Changing a minibinder against a TRX family protein, step by step

The target was a TRX family protein from unclassified Caudoviricetes.

Target sequence: MNILKFSAQWCMPCKMMKPIFKEVSKDEKYKNIDFIEIDIEDENLIKKFNITPNDLCTKYSIRNIPTLIIVDDDLNEVGKMVGGADKNKITNFIDTTLNQKGE

Starting binder sequence: SEREEYAELIRDLLRRFERLVREMPEDEEARREFEEFRRRWERIKGEDAEVLRRFYEEEARVIQRFWFRRLRRRAERRRQ

Predicted structure:
């Protein structure tokens, strides 16, 4: 499982969420999840997925930032959360999404 | 200083928005919003950091709308 955070340097809610996203990534509960920052202004291929941020935005119909997308290793979307969030909202999103995915 | 940091962020955002408008020359809404951004900036550039911060946050939300509009138009052109 991977969780992608779509962001930009000019997005203040994205910047406020960045340390929270990092804190959650260090929780032992999520050790099997890769937490990945996606800068929408970056035009380079993301090595892990061999795809650009723009093409990821198109693939998942990203229209607002910050946005969290949970994807499997084949980049299939399993969950989406739009807008800024505190720690509880992020962890609830992950936990709820992965519980549904377990089917 | 905090004030000068936000002033530089606002100037960078202006450059980014200008580029967006140039790439969408038919978009009258984008042009109007960019010119309003420029006019407001001229009025407030001497204000304190809190005023500049709020202005930056407001205009960043405006540029986001047009940033994704440009992305969608680019994607549509590639499908043709």
């Amino acid at each position: 499982m991977n969780i992608l955070k779509f962001s930009a340097q000019w997005c203040m809610p994205c910047k406020m969420m960045k340390p929270i996203f990092k804190e959650v990534s260090k929780d032992e509960k999520y050790k099997n999840i890769d937490f990945i920052e996606i800068d929408i202004e970056d035009e380079n291929l993301i090595k892990k997925f061999n795809i650009t941020p723009n093409d990821l935005c198109t693939k998942y119909s990203i229209r607002n930032i910050p946005t969290l997308i949970i994807v499997d290793d084949d980049l299939n979307e399993v969950g989406k959360m739009v807008g800024g969030a505190d720690k509880n909202k992020i962890t609830n999103f992950i936990d709820t999404t992965l519980n549904q995915k377990g089917e | 200083s905090e004030r000068e940091e936000y002033a530089e962020l606002i100037r960078d955002l202006l450059r980014r928005f200008e580029r967006l408008v140039r790439e969408m020359p038919e978009d009258e809404e984008a042009r109007r919003e960019f010119e309003e951004f420029r006019r407001r900036w001229e009025r407030i550039k001497g204000e304190d950091a809190e005023v500049l911060r709020r202005f930056y946050e407001e205009e960043a939300r405006v540029i986001q709308r047009f940033w994704f509009r440009r992305l969608r138009r680019r994607a549509e052109r590639r499908r043709q």

All structures and outcomes described here were computed rather than measured, so they are plausible predictions that remain untested.

Step 1 applied Y56S/E57K/F68L to the starting binder, which served as the reference until a design outscored it. The binder's Tyr56 had rested against target Trp10 and Met12, its Glu57 against Met12, and its Phe68 against a patch of target loop residues: Ile40, Ile62, Arg63, Asn64 and Ile65. Computed binding went down sharply, and the changes were dropped. The binder could not be placed reliably, leaving no new contacts to inspect. Losing two aromatic rings may have been costly, but no single change could be blamed.

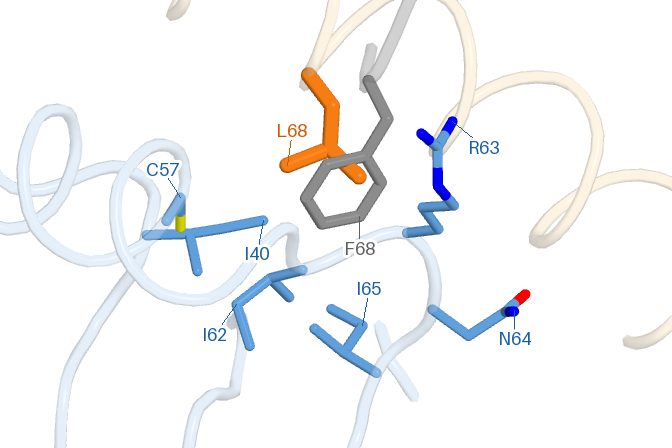
The binder's F68L change is shown by target Ile40, Cys57 and Ile62 to Ile65, with the old side chain gray, the new one orange and target residues blue. Only one of the repeated predictions is pictured each time, with dashes for its possible hydrogen bonds; the discussion ignores those that don't recur across predictions.

Step 2 tried F68Y/R74P/R78S. In the binder, Phe68 had covered the loop patch, Arg74 had grazed target Asn54, and Arg78 had formed a salt bridge with target Asp55. The variant scored far below the reference and was set aside. Its position on the target was uncertain. Possible causes included a hydroxyl crowding the patch, a proline disrupting the third helix and the removal of a charge pair.

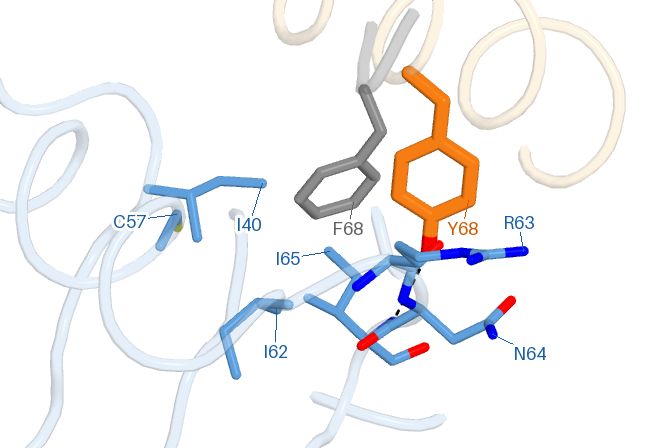
F68Y is shown with target Ile40, Cys57 and Ile62 to Ile65.

Step 3 made E57D/Q64V. Binder Glu57 had touched target Met12, while binder Gln64 had lain against target Trp10, Asn64 and Ile65 and hydrogen-bonded to the Ile65 backbone. Computed binding was about unchanged, so the reference stayed. The shorter Asp57 hardly reached Met12, and Val64 kept the same neighbors without the hydrogen bond. Elsewhere, binder Phe68 gained contact with target Cys57, and binder Ala60 lost contact with Trp10. The hydrogen bond thus seemed dispensable when a compact side chain preserved the packing.

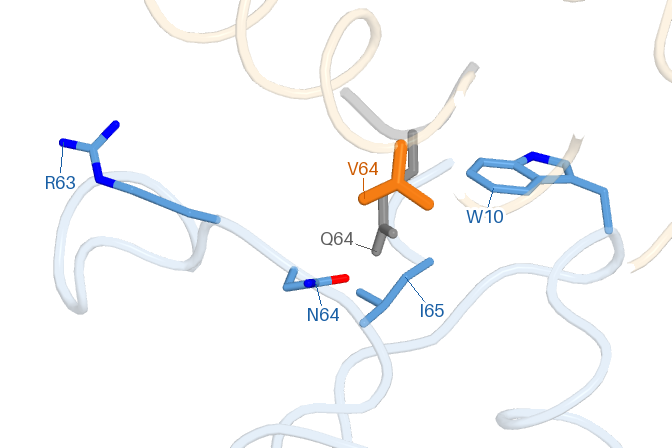
Q64V appears beside target Trp10, Arg63, Asn64 and Ile65.

Step 4 combined Y56M/F68Y/L71I on the binder's third helix. Tyr56 had contacted target Trp10 and Met12, Phe68 the loop patch, and Leu71 target Asn54. The modelled interaction became much weaker, and the variant was discarded. No dependable arrangement of the complex emerged. Tyrosine at position 68 was again a suspect, although the accompanying changes could also have caused the loss.

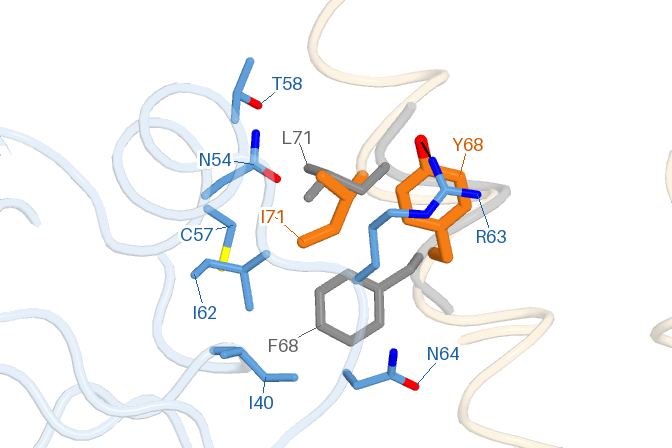
F68Y and L71I are shown among target Ile40, Asn54, Cys57, Thr58 and Ile62 to Asn64.

Step 5 introduced L9F/W67L. Leu9, on the binder's first helix, had only brushed target Lys15. Trp67, on its third, had packed against target Trp10, Ile40 and Glu41 and hydrogen-bonded to Glu41. The design scored about level with the reference and was not adopted. Phe9 reached target Met12 and Lys15, while Leu67 kept Trp10 and Ile40 but lost Glu41. Other contacts shifted too: binder Tyr56 left Trp10 and hydrogen-bonded to the Met12 backbone, and the backbone of binder Leu71 bonded to target Asn54. Gains and losses may have cancelled.

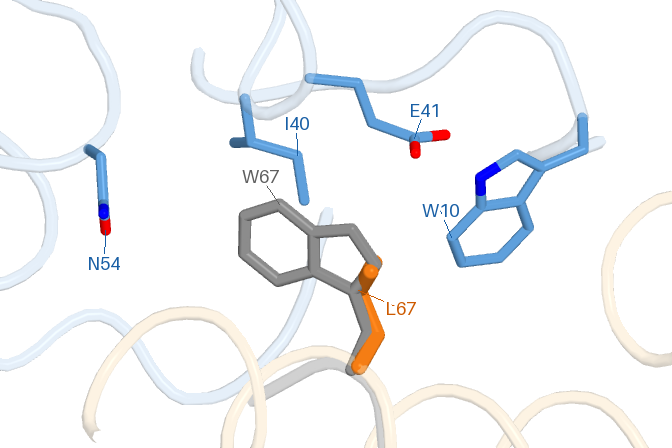
W67L is drawn with target Trp10, Ile40, Glu41 and Asn54.

Step 6 made the single change A60G in the binder's third helix, where the alanine had rested on target Trp10. This design was predicted to bind more tightly and became the reference. Gly60 made only marginal contact with Trp10, so the contacts did not explain the gain. Glycine usually costs a helix some stability, but removing the methyl group may have let the surrounding side chains settle better around the bulky tryptophan.

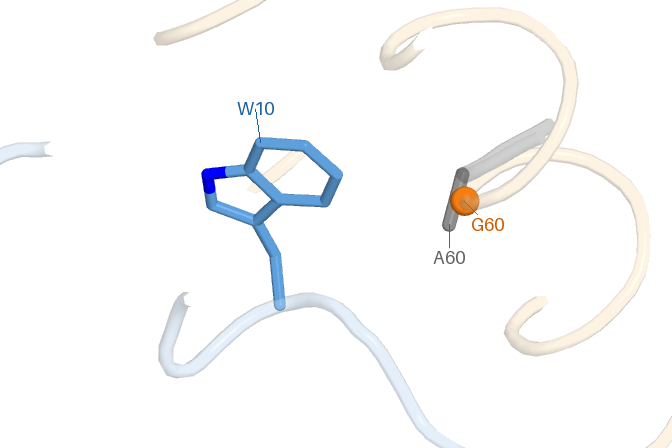
A60G is shown next to target Trp10.

Step 7 added Y56F/E57Y/F68L to the Gly60 design. Binder Tyr56 had touched target Trp10 and Met12, binder Glu57 had touched Met12, and binder Phe68 had covered the loop patch along with target Cys57. The set was predicted to destabilize the complex greatly and was not kept. The model offered no trustworthy placement for the binder. As in step 1, leucine had replaced the ring at position 68, though again alongside other changes.

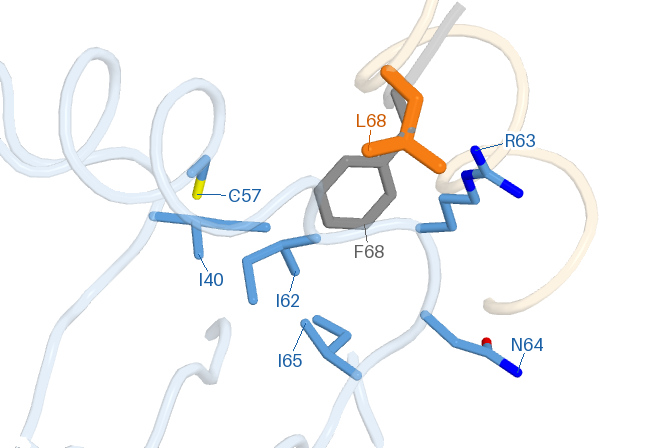
F68L appears against target Ile40, Cys57 and Ile62 to Ile65.

Step 8 tested I63E alone. The binder's Ile63, on the third helix, had packed against target Trp10. Computed binding fell steeply, and isoleucine was retained. Although no reliable complex was available to examine, the loss belonged to this one change. A carboxylate is costly to remove from water and a poor partner for the face of an indole ring, so the position probably needed a nonpolar side chain.

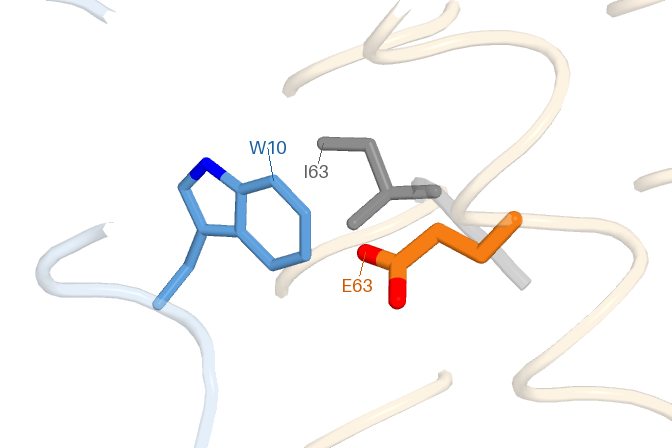
I63E is shown beside target Trp10.

Step 9 brought in Q64Y/R78H/R79N. Binder Gln64 had contacted target Trp10, Asn64 and Ile65, with its hydrogen bond to the Ile65 backbone. Binder Arg78 had paired with target Asp55, while the adjacent Arg79 had no lasting partner. The variant was predicted to bind far more weakly and was dropped. Tyr64 touched target Trp10, Cys11 and Ile65 but lost Asn64 and the hydrogen bond. His78 gave up the salt bridge, and binder Tyr56 came away from Trp10. Since valine had managed without that hydrogen bond, the bulk of tyrosine or the lost positive charges seemed likelier causes.

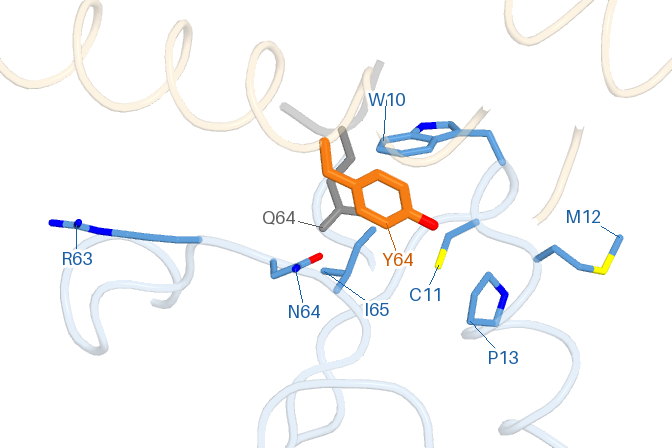
Q64Y is drawn with target Trp10 to Pro13 and Arg63 to Ile65.

Step 10 tried E57K/F68L/R79E. On the binder, Glu57 had leaned on target Met12, Phe68 had sat on the loop patch and target Cys57, and Arg79 had made no persistent contact. The result scored far below the reference, which was retained. The binding geometry was unresolved, and the effect of the two charge reversals could not be separated from that of the leucine.

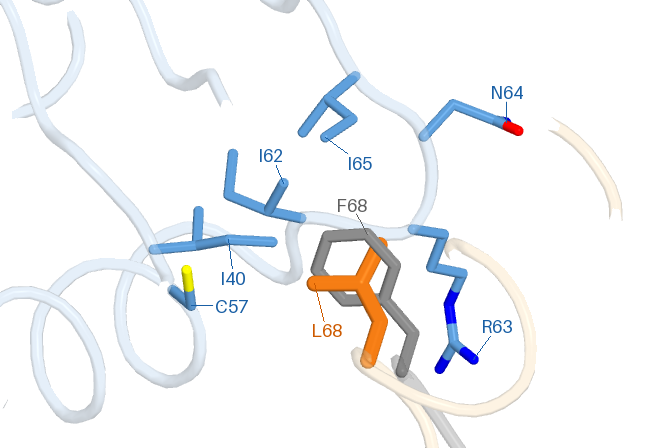
F68L is pictured near target Ile40, Cys57 and Ile62 to Ile65.

Step 11 isolated F68L, replacing only the binder ring that had spanned target Ile40, Cys57 and Ile62 to Ile65. The modelled interaction got much weaker, so Phe68 stayed. Once more the binder had no well-defined placement. This change was enough by itself to cause a large loss, which meant that steps 1, 7 and 10 said little about their other changes. Hydrophobicity alone was apparently insufficient here, and a branched leucine probably fitted the patch less well than a flat ring.

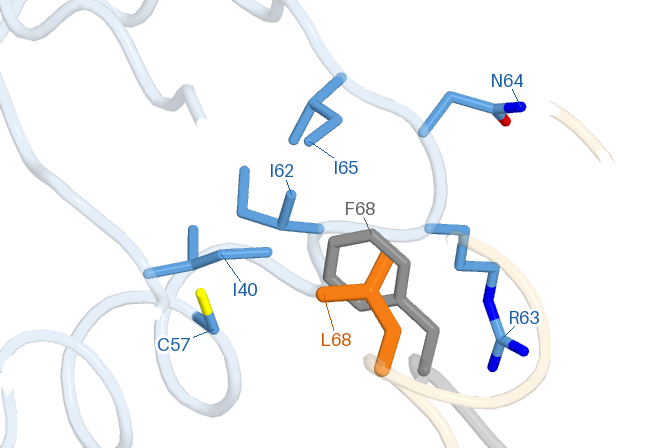
F68L is shown with target Ile40, Cys57, Ile62, Arg63, Asn64 and Ile65.

Step 12 made Y56F/I63L. Binder Tyr56 had lain against target Trp10 and Met12, and binder Ile63 against Trp10. Computed binding went up, and both changes joined Gly60 in a new reference. Phe56 and Leu63 kept the same partners as their predecessors, so no new contact accounted for the gain. Shedding a hydroxyl or moving a side-chain branch may have improved the nonpolar fit around Trp10, but neither change was tested alone.

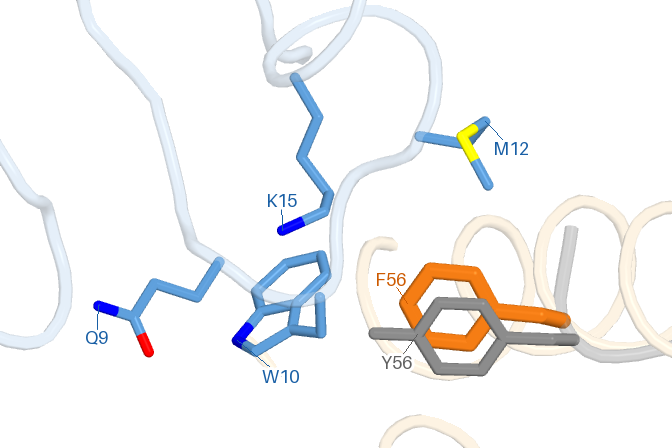
Y56F appears with target Gln9, Trp10, Met12 and Lys15.

Step 13 applied Y6I/F56Y/W67R. In the reference, binder Tyr6 had touched target Met12, binder Phe56 had touched Trp10 and Met12, and binder Trp67 had spanned target Trp10, Ile40 and Glu41, hydrogen-bonding to the last. These changes were predicted to destabilize the complex severely and were rejected. None of the new residues held a consistent contact with the target, and binder Arg16 lost its salt bridge to Glu41. Arginine at position 67 did not pair with that glutamate despite their opposite charges. Removing aromatic surface at two sites may have loosened the whole region.

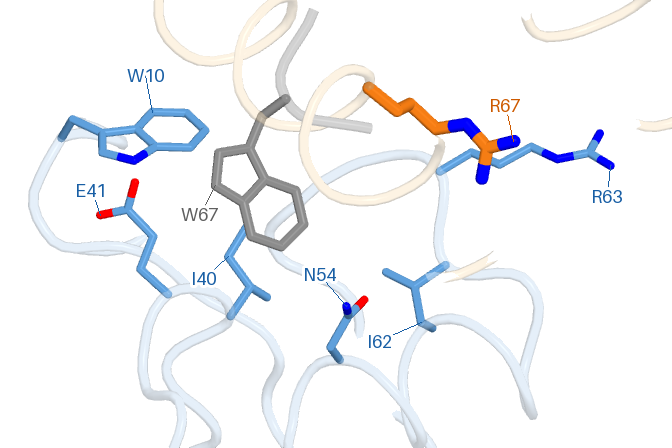
W67R is shown among target Trp10, Ile40, Glu41, Asn54, Ile62 and Arg63.

Step 14 combined E33A/L63F/A75E. Glu33, on the binder's second helix, had no regular contact with the target. On the third helix, Leu63 had rested on target Trp10 and Ala75 had just reached target Thr58. The design scored above the reference and replaced it. Ala33 remained out of contact, Phe63 packed against Trp10, and Glu75 packed against Thr58 while lying near the similarly charged target Asp55. A broader surface against the tryptophan or the added Thr58 contact may have outweighed that repulsion, though the credit could not be assigned.

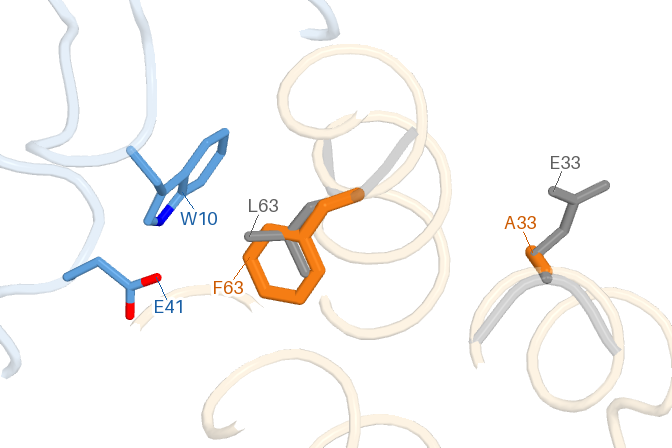
L63F and E33A are drawn with target Trp10 and Glu41.

Step 15 introduced L9E/W67Y. Binder Leu9 had skimmed target Gln9 and Lys15, and binder Trp67 had contacted target Trp10, Ile40 and Glu41, with a hydrogen bond to Glu41. The modelled interaction stayed about as strong, and the reference stood. Glu9 formed a hydrogen bond with Gln9 and a salt bridge with Lys15. Tyr67 preserved the packing and hydrogen-bonded instead to the Ile40 backbone and target Asn54, while binder Arg53 lost contact with target Met12. The new polar bonds brought no clear benefit, perhaps because they largely replaced bonds to water.

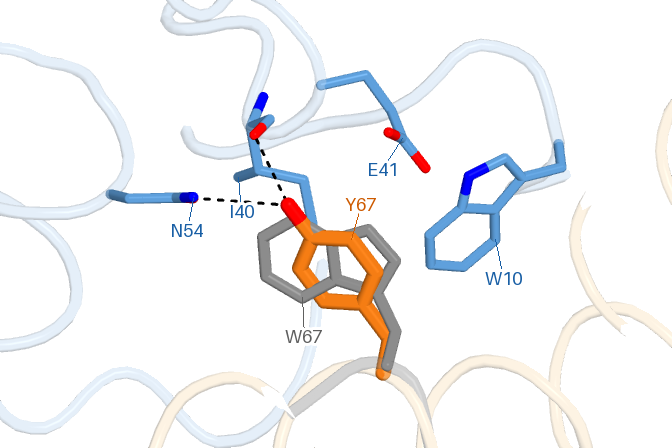
W67Y appears beside target Trp10, Ile40, Glu41 and Asn54.

Step 16 tried L9E/F68A. Binder Leu9 had made only glancing contact with target Gln9 and Lys15, whereas binder Phe68 had covered the loop patch. The variant was predicted to bind more weakly and was not carried forward. Glu9 again bonded to Gln9 and Lys15, but Ala68 merely grazed target Arg63. Binder Trp67 left target Glu41 for Cys57 and Arg63, and binder Leu71 also reached Cys57. The missing ring was the likely cause. Partial cover by these neighbors might explain why the loss was milder than with leucine, although the reference also differed.

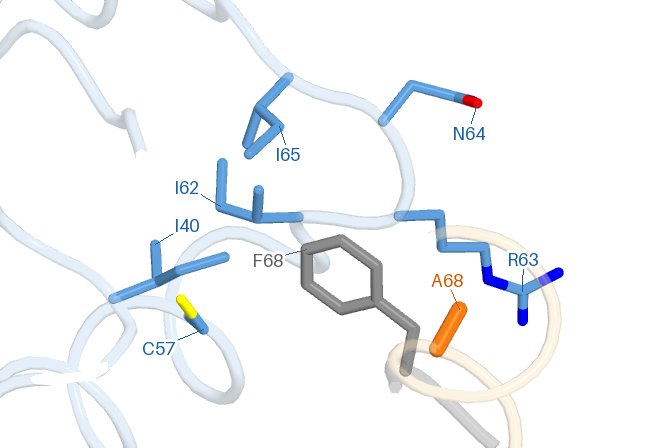
F68A is shown against target Ile40, Cys57 and Ile62 to Ile65.

Step 17 made W67F/L71F. Binder Trp67 had packed against target Trp10, Ile40 and Glu41 and donated a hydrogen bond to Glu41, while binder Leu71 had touched target Asn54. Computed binding went down, and neither change was kept. Phe67 retained the packing partners but could not form the hydrogen bond. Phe71 spread across target Asn54, Cys57 and Thr58, and binder Glu75 no longer sat near target Asp55. These contacts did not readily explain the decline, since Leu67 had lacked the same bond without a net loss. The larger residue at position 71 may have pushed the helix into a poorer fit.

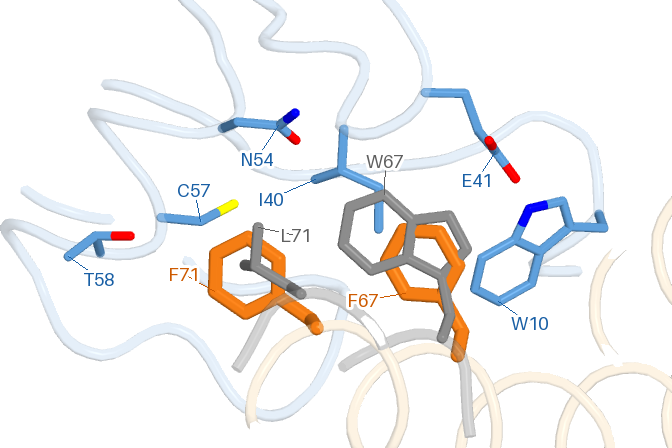
W67F and L71F are drawn with target Trp10, Ile40, Glu41, Asn54, Cys57 and Thr58.

The best design overall came from step 14 and differed from the start by E33A/Y56F/A60G/I63F/A75E. It scored far above the starting binder, and its interface was predicted with confidence.

Final binder sequence: SEREEYAELIRDLLRRFERLVREMPEDEEARRAFEEFRRRWERIKGEDAEVLRRFFEEEGRVFQRFWFRRLRRREERRRQ

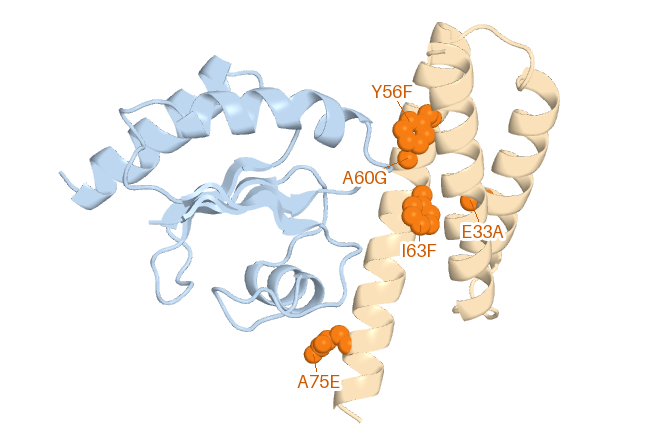
The whole final complex is shown with the target pale blue, the binder pale orange and the side chains that differ from the start as orange spheres.

Taken together, the predictions favored a binder that used mainly its third helix to cover two target surfaces. At the first, target Trp10 and Met12, they favored largely nonpolar surroundings: phenylalanine at binder position 56, glycine at 60 and a hydrophobic residue at 63, with phenylalanine there in the best design. Only the glycine's benefit was shown in isolation. At the second, target Ile40 and Ile62 to Ile65, they favored phenylalanine at binder position 68, and every design with leucine, tyrosine or alanine there scored lower.

Between these surfaces, the predictions accepted glutamine or valine at binder position 64 and tryptophan, tyrosine or leucine at 67, with the alternatives tested only in combination. The best design also kept binder Tyr6 against target Met12, Leu13 against target Trp10 and Leu71 against target Asn54, along with salt bridges from Arg16 to target Glu41 and from Arg78 to target Asp55. The clearest things to avoid in the binder were replacing Phe68 and placing a negative charge at position 63. Tyrosine at 64, arginine at 67, proline at 74 and paired phenylalanines at 67 and 71 were suspect on less direct evidence, and extra polar bonds at the edge of the interface gave no predicted advantage.